# Reading a minibinder's interface with a DUF5680 protein

The binder covers a largely helical surface of a DUF5680 domain-containing protein, along with neighbouring strands and loops. It presents its N-terminal loop and mainly its third and fourth helices.

Target: MPDLAELNDFIVIAKAETYVGDGEHLPSSRNGSHDIGYVSGRWRYLDSYFGGTDFAGQEIIWYDDEPIWAMNYFGHIIVPDLIDGTRAGMVIKAALMRLYLDEKRFLGGYEFEHAYGHYIDHSTGACDHFTGHEAIMVKERKAYELDYRGGLIVP

Starting binder: HHFFFDVEEVLDELLEENEDEFGDFYEEMRDLAEELKDSNFSKEEVREAANEIYDKFKDEYDAEEFHVASDLFLLYLINLANQ

Structure prediction before any mutation:
């Protein structure tokens, strides 16, 4: 079993490879799902989700073929007149690119000012058990939001 | 966190619409992209190089489109780089 520091490092690397990079596109695991993977040594990561403007999804990590960690999420555009999916995607990728590559973390909160909106993320807990909420504020209104929750899977 | 948009497609549109406006910035970013074809750079090294180019020009250009294009270039270059 990897320790929490090893897990945290792999989560950040996997998210950088799939949200910032292109990841490995995989066959759908469920009708209509979009599946993106990353493999490094004993570690395997899957992000499997539905949608494209609003989305519901799950990230799973295996170590030595055992599922040890998961995160579930749901995100949606609240005010489409203030931000559409393409612009929201630009804001989120710019923010998460910096969080994953510069800050080298996925939790602990983050704010990032972008031309299309102000990105805000707040989280509670650590990689073993956490919840979080991300949003994009446009003209002082919340125009996009996503909730997430995850942690270790103890058999 | 997966909104559907094609980074290259959006970036190409911005370049066609704004190339003369941000010319030297675009030239340096294109030169960096060309270097990636013939060299092994880590994603970290590419990000550092792209950020140095951004920092060189950020005070010269105050347009919203410059900052959007800069972020899109960075994403594009990182996706070209080897691990």
């Amino acid at each position: 079993m990897p320790d929490l520091a090893e897990l945290n490092d792999f989560i950040v690397i996997a998210k950088a490879e799939t949200y910032v990079g292109d990841g490995e596109h995989l066959p759908s695991s469920r009708n209509g799902s979009h599946d993106i993977g990353y493999v490094s040594g004993r570690w395997r990561y899957l992000d499997s989700y539905f949608g494209g403007t609003d989305f519901a999804g799950q990230e799973i990590i295996w170590y030595d073929d055992e599922p040890i960690w998961a995160m579930n999420y749901f995100g949606h555009i609240i005010v489409p007149d203030l931000i559409d999916g393409t612009r929201a995607g630009m804001v989120i990728k710019a923010a998460l690119m910096r969080l994953y590559l510069d800050e080298k973390r996925f939790l602990g909160g983050y704010e990032f000012e972008h031309a299309y909106g102000h990105y805000i993320d707040h989280s509670t807990g650590a990689c073993d058990h956490f919840t979080g909420h991300e949003a994009i504020m446009v003209k002082e209104r919340k125009a996009y939001e996503l909730d997430y929750r995850g942690g270790l899977i103890v058999p | 966190h997966h909104f559907f948009f094609d980074v290259e497609e959006v970036l190409d549109e911005l370049l066609e619409e704004n190339e003369d406006e941000f010319g030297d910035f675009y030239e340096e970013m294109r030169d960096l992209a060309e270097e990636l074809k013939d060299s092994n750079f880590s994603k970290e090294e590419v990000r550092e190089a792209a950020n140095e180019i951004y920092d060189k020009f950020k005070d010269e250009y105050d347009a919203e489109e410059f900052h959007v294009a800069s972020d899109l270039f960075l994403l594009y270059l990182i996706n070209l780089a080897n691990q």

All structures and binding outcomes here are computed, not measured. Each variant is made from and compared with the reference, the best design so far. Swaps always refer to binder residues.

## 1. His2→Trp and Glu44→Trp

What do tryptophans do in the N-terminal loop and helix 3?

Result: Predicted affinity holds about level, and the reference stays. Trp2 gives up histidine's hydrogen bond to target Asp47 and only grazes Gly52. Trp44 trades a salt bridge with target Lys104 for packing and a hydrogen bond to Leu101's backbone, so gains and losses may cancel.

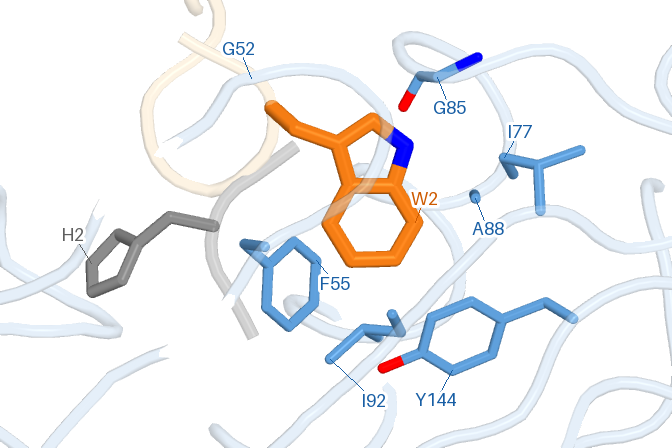
His2→Trp near target Gly52 and Phe55, with the old binder overlaid on the new pose, the old side chain gray, the new orange and target residues blue. These views use one predicted model apiece and draw its polar contacts as dashes; the text goes by what most predictions agree on, which may be fewer bonds.

## 2. Asp71→Ile

Can helix 4 exchange an acid for a hydrophobic side chain?

Result: Predicted affinity falls, and no reliable pose emerges. Asp71 packs against target Ala94 and forms a salt bridge with Arg98. Isoleucine cannot pair with that charge, a likely reason for the drop.

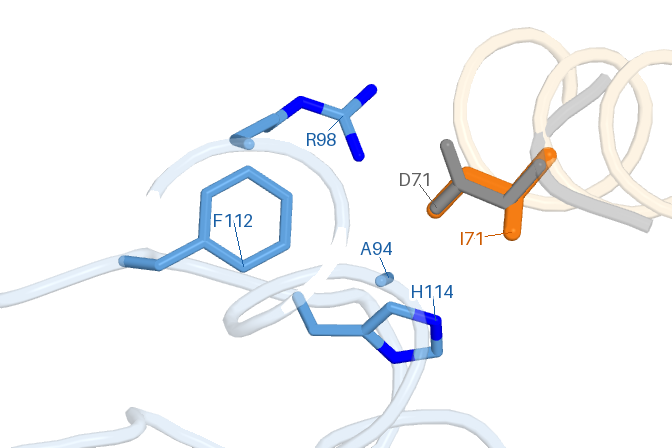
Asp71→Ile near target Ala94 and Arg98, overlaid on the reference pose.

## 3. Asp71→Leu and Asn79→Ile

How does helix 4 fare with two aliphatic replacements?

Result: The variant underperforms badly in silico, and its placement is uncertain. Leucine also removes the charge facing target Arg98, though replacing Asn79 beside target Gly21 may contribute.

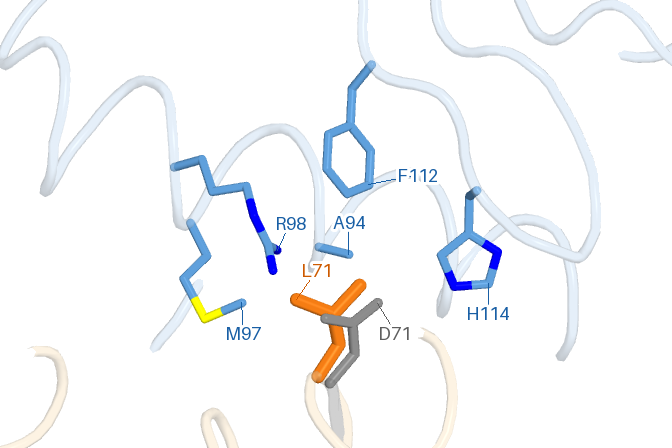
Asp71→Leu near target Ala94, Met97 and Arg98, overlaid on the reference pose.

## 4. Asn79→Trp

What about a large ring late in helix 4?

Result: Predicted affinity falls sharply, leaving no dependable pose. Asn79 lies against target Gly21, where tryptophan may be too bulky to fit.

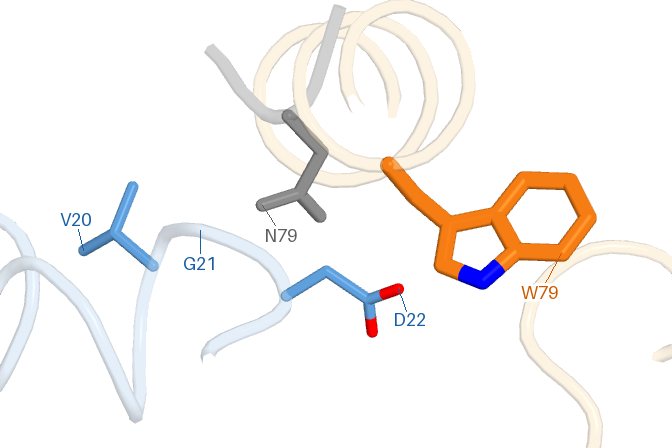
Asn79→Trp near target Val20, Gly21 and Asp22.

## 5. Val68→Tyr and Leu74→Val

What if one helix 4 side chain grows while another shrinks?

Result: Predicted affinity decreases steeply, and the model cannot place the binder confidently. Val68 normally meets target Tyr116, and Leu74 meets Met97. Crowding at the first or lost reach at the second could be responsible.

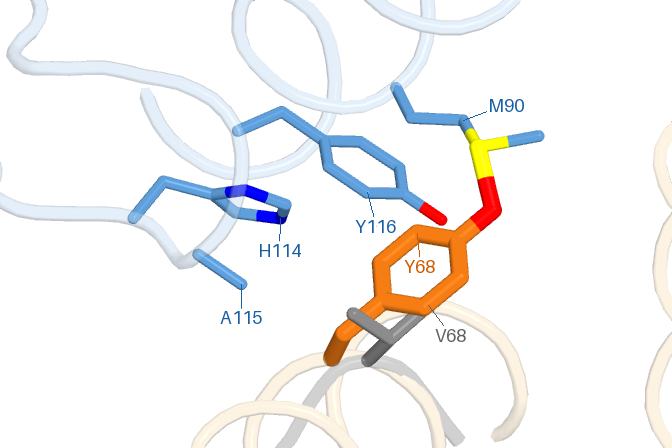
Val68→Tyr near target Met90, His114 and Tyr116.

## 6. His2→Gln and Asp71→Ser

Can neutral polar residues serve in the loop and helix 4?

Result: This variant underperforms heavily in silico, with an unresolved binding mode. His2's contacts with target Tyr19, Asp47 and Tyr49 may suffer. Still, serine, like isoleucine and leucine, cannot form the salt bridge to target Arg98, suggesting that the charge matters.

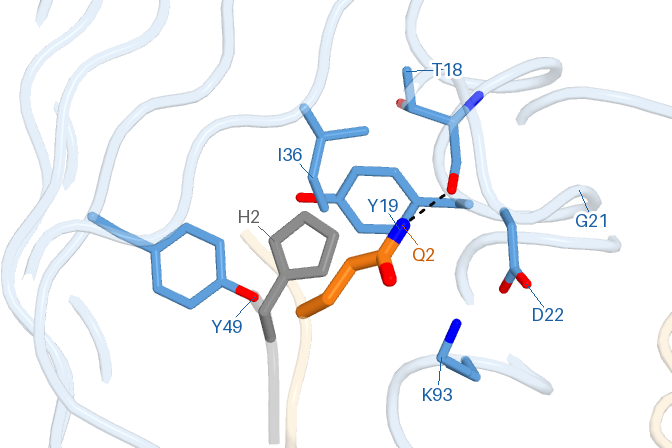
His2→Gln near target Tyr19, Ile36 and Tyr49.

## 7. His1→Gly and Lys43→Leu

What follows from trimming the first residue and making helix 3 more hydrophobic?

Result: Predicted affinity rises, and both swaps enter the reference. Lys43 hardly reaches target Glu17, whereas Leu43 packs against Ala16, Glu17 and Leu101. Gly1 loses histidine's packing and hydrogen bond to target Glu134, but its backbone bonds to Tyr73. Either swap could drive the gain.

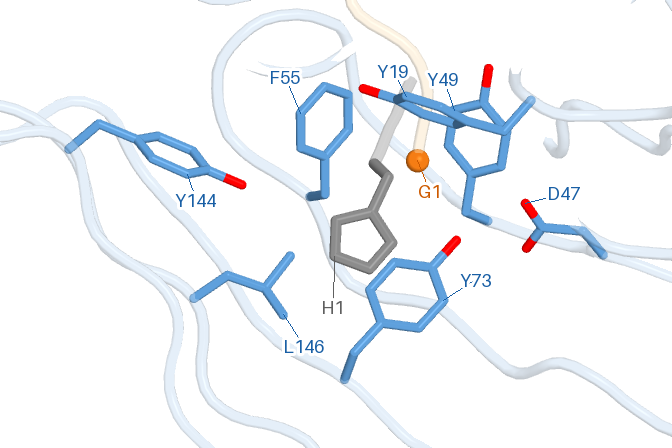
His1→Gly near target Tyr19, Asp47 and Tyr73.

## 8. Leu43→Asn and Asn82→Phe

Can hydrophobic bulk move from helix 3 to the end of helix 4?

Result: Predicted affinity decreases. Phe82 gains packing on target Ala16, Glu17, Val20 and Gly21, but Asn43 only brushes Leu101. The new ring apparently fails to make up for leucine's lost contacts.

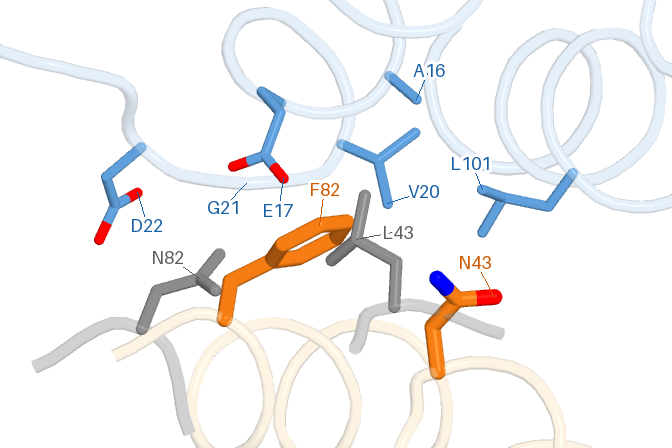
Asn82→Phe and Leu43→Asn near target Ala16, Glu17, Val20 and Leu101.

## 9. His2→Gly and Phe3→Ile

How does the loop respond to glycine followed by isoleucine?

Result: The variant underperforms in silico. Phe3 fills a target pocket lined by Phe55, Gly85, Ala88, Gly89 and Tyr144. Ile3 keeps those contacts but loses Thr53, Ile77 and Ile92, while Gly2 gives up histidine's packing and hydrogen bonds. Either loss could matter.

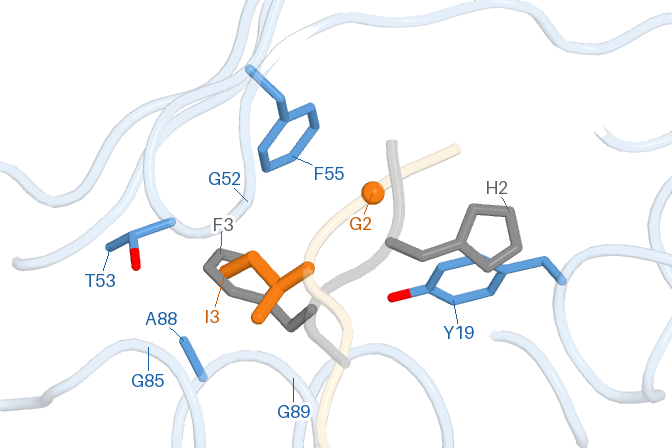
Phe3→Ile and His2→Gly near target Tyr19, Thr53, Phe55 and Ala88.

## 10. Leu74→Ile

Does moving a side chain's branch point matter in helix 4?

Result: Predicted affinity increases, and Ile74 is carried forward. Both isomers pack on target Met97, so the local contacts do not explain the gain. Elsewhere, binder Gly1 adds a backbone hydrogen bond to target Tyr19, and binder Glu44 now packs on target Leu101.

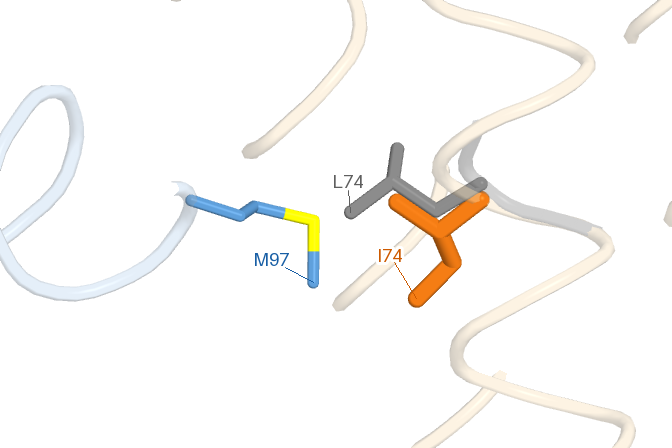
Leu74→Ile beside target Met97.

## 11. Arg47→Tyr and Asn79→Lys

What happens when helix 3 loses a positive charge and helix 4 gains one?

Result: The variant outperforms the reference in silico and replaces it. Arg47 has a salt bridge with target Asp102 but sits near the like-charged Arg98. Tyr47 hydrogen-bonds to Asp102 and keeps the packing on Met97 and Leu101, plausibly relieving repulsion. Lys79 only skims target Asp22 here, where asparagine packs, and its contribution is unknown.

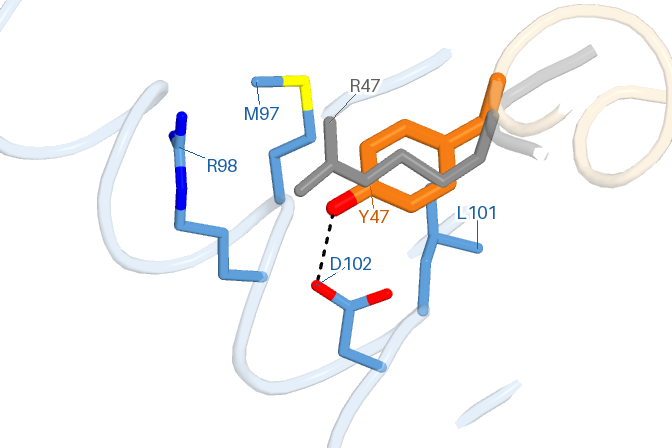
Arg47→Tyr among target Met97, Arg98, Leu101 and Asp102.

## 12. His2→Gly and Phe3→Leu

How does the loop respond to glycine followed by leucine?

Result: Predicted affinity rises, and both swaps are kept. Gly2 sheds histidine's packing, and Leu3 loses target Ile77 and Ile92. Unlike Ile3 in variant 9, however, Leu3 retains target Thr53 and forms a backbone hydrogen bond with Gly52, taking over from binder Phe4. Leucine's shape may suit this arrangement, although the two variants start from different references.

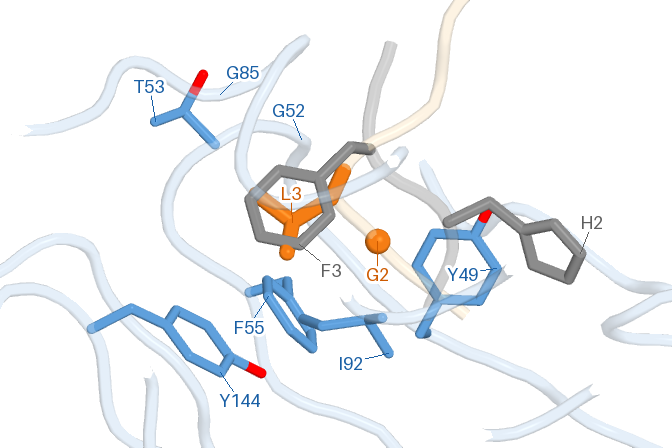
Phe3→Leu and His2→Gly near target Gly52, Thr53, Phe55 and Tyr144.

## 13. Tyr47→Ala

What does reducing this helix 3 ring to a methyl group do?

Result: Predicted affinity falls a long way. Ala47 still touches target Leu101 but loses Met97 and the hydrogen bond to Asp102. This single swap suggests that tyrosine's reach and hydroxyl group do substantial work.

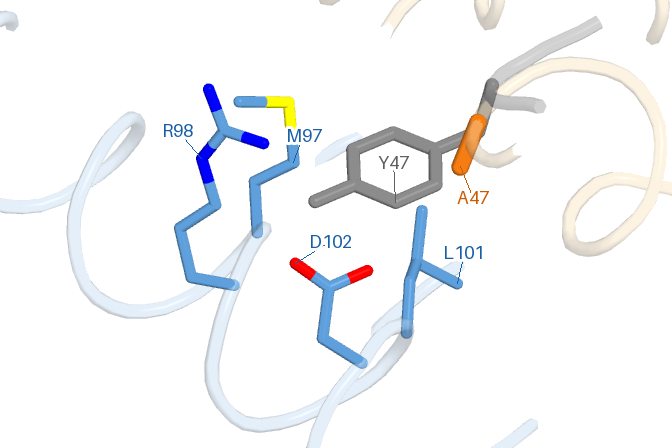
Tyr47→Ala among target Met97, Leu101 and Asp102.

## 14. Gly2→Ile and Val68→Phe

What comes of adding hydrophobic bulk to both the loop and helix 4?

Result: Predicted affinity decreases greatly. Ile2 gains packing on target Tyr19 and Phe55, and Phe68 adds Met90 and His114. Yet binder Leu3 loses its bond to target Gly52, and binder Leu72 leaves target Met90. The added bulk may displace established contacts.

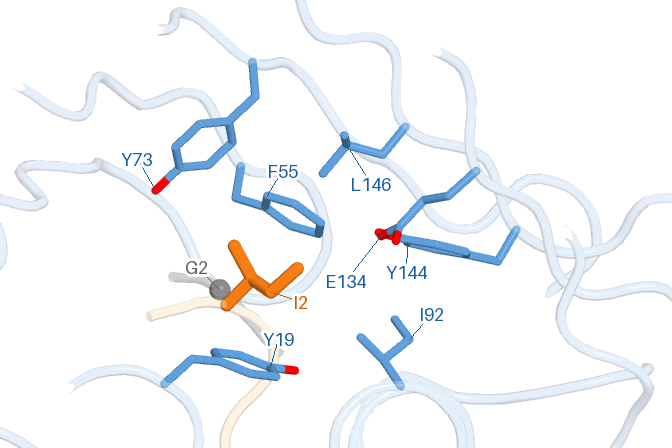
Gly2→Ile near target Tyr19, Phe55 and Tyr73.

## 15. Leu3→Ile and Phe5→Ile

How do two isoleucines suit the loop?

Result: The variant underperforms in silico. Ile5 keeps phenylalanine's target partners, Thr86, Gly89, Met90 and Lys93. Ile3 gains target Ile92 and a backbone bond to Tyr19 but loses Thr53 and the Gly52 bond. This echoes variant 9, though neither isolates Ile3.

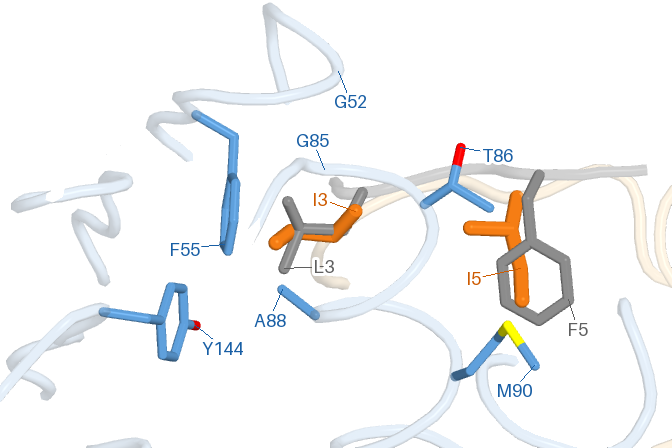
Leu3→Ile and Phe5→Ile near target Gly52, Phe55, Thr86 and Met90.

## 16. Glu44→Gln

What changes when this helix 3 acid becomes an amide?

Result: Predicted affinity is essentially unchanged, so Glu44 stays. Gln44 replaces the salt bridge to target Lys104 with packing on Leu101 and a hydrogen bond to its backbone, apparently an even trade.

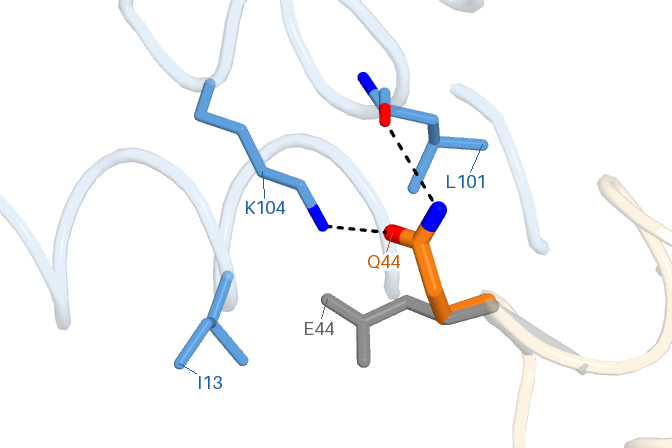
Glu44→Gln near target Leu101 and Lys104.

## 17. Leu75→Thr and Ile78→Phe

What if bulk shifts one turn along helix 4?

Result: The variant roughly ties in silico and is not adopted. Thr75 keeps target Lys93 but loses Met97, while Phe78 extends from Val20 to Met97 and Leu101. One swap may offset the other.

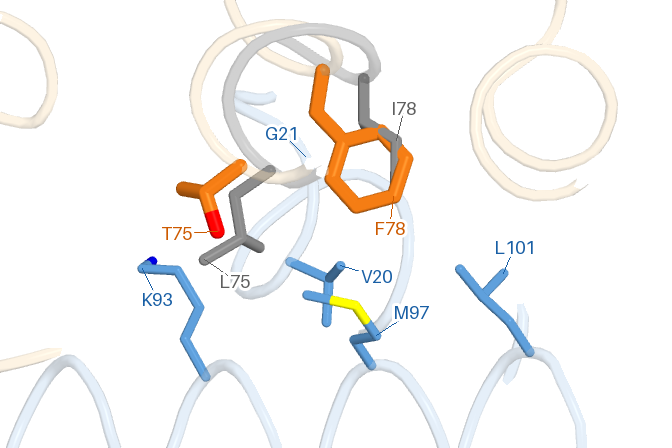
Ile78→Phe and Leu75→Thr near target Val20, Lys93, Met97 and Leu101.

## What this target wants

Variant 12 is the best overall, with a confidently modelled interface and predicted affinity far above the starting binder's. It carries His1→Gly, His2→Gly, Phe3→Leu, Lys43→Leu, Arg47→Tyr, Leu74→Ile and Asn79→Lys.

Final binder: GGLFFDVEEVLDELLEENEDEFGDFYEEMRDLAEELKDSNFSLEEVYEAANEIYDKFKDEYDAEEFHVASDLFILYLIKLANQ

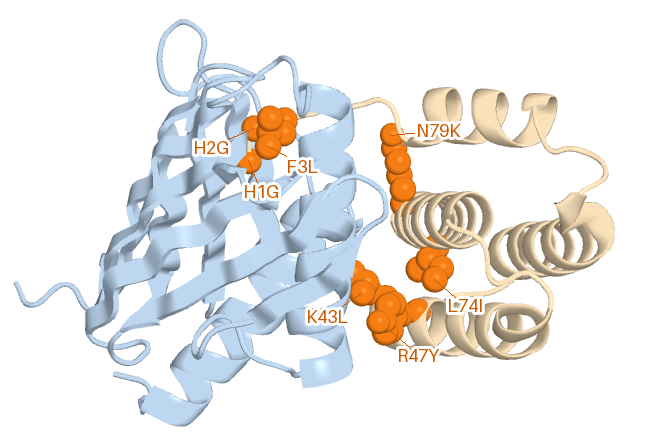
The final complex, with the target pale blue, the binder pale orange and side chains that differ from the start as orange spheres.

In the binder's loop, the predictions favor two glycines followed by Leu3 in the target's Phe55 and Tyr144 pocket, with Phe5 against Met90. On helix 3, they favor hydrophobic Leu43 beside target Leu101 and Tyr47 reaching Met97 and Asp102. Position 44 accepts an acid or an amide.

On helix 4, they favor acidic Asp71 opposite target Arg98, compact Val68 against Tyr116, and hydrophobic Ile74 and Leu75 on Met97. Lys79 forms a salt bridge with target Asp22 in the final model.

The predictions argue against isoleucine at binder position 71, alanine at 47 and tryptophan at 79. Paired swaps also caution against other uncharged residues at 71, isoleucine at 3 and aromatic rings at 68.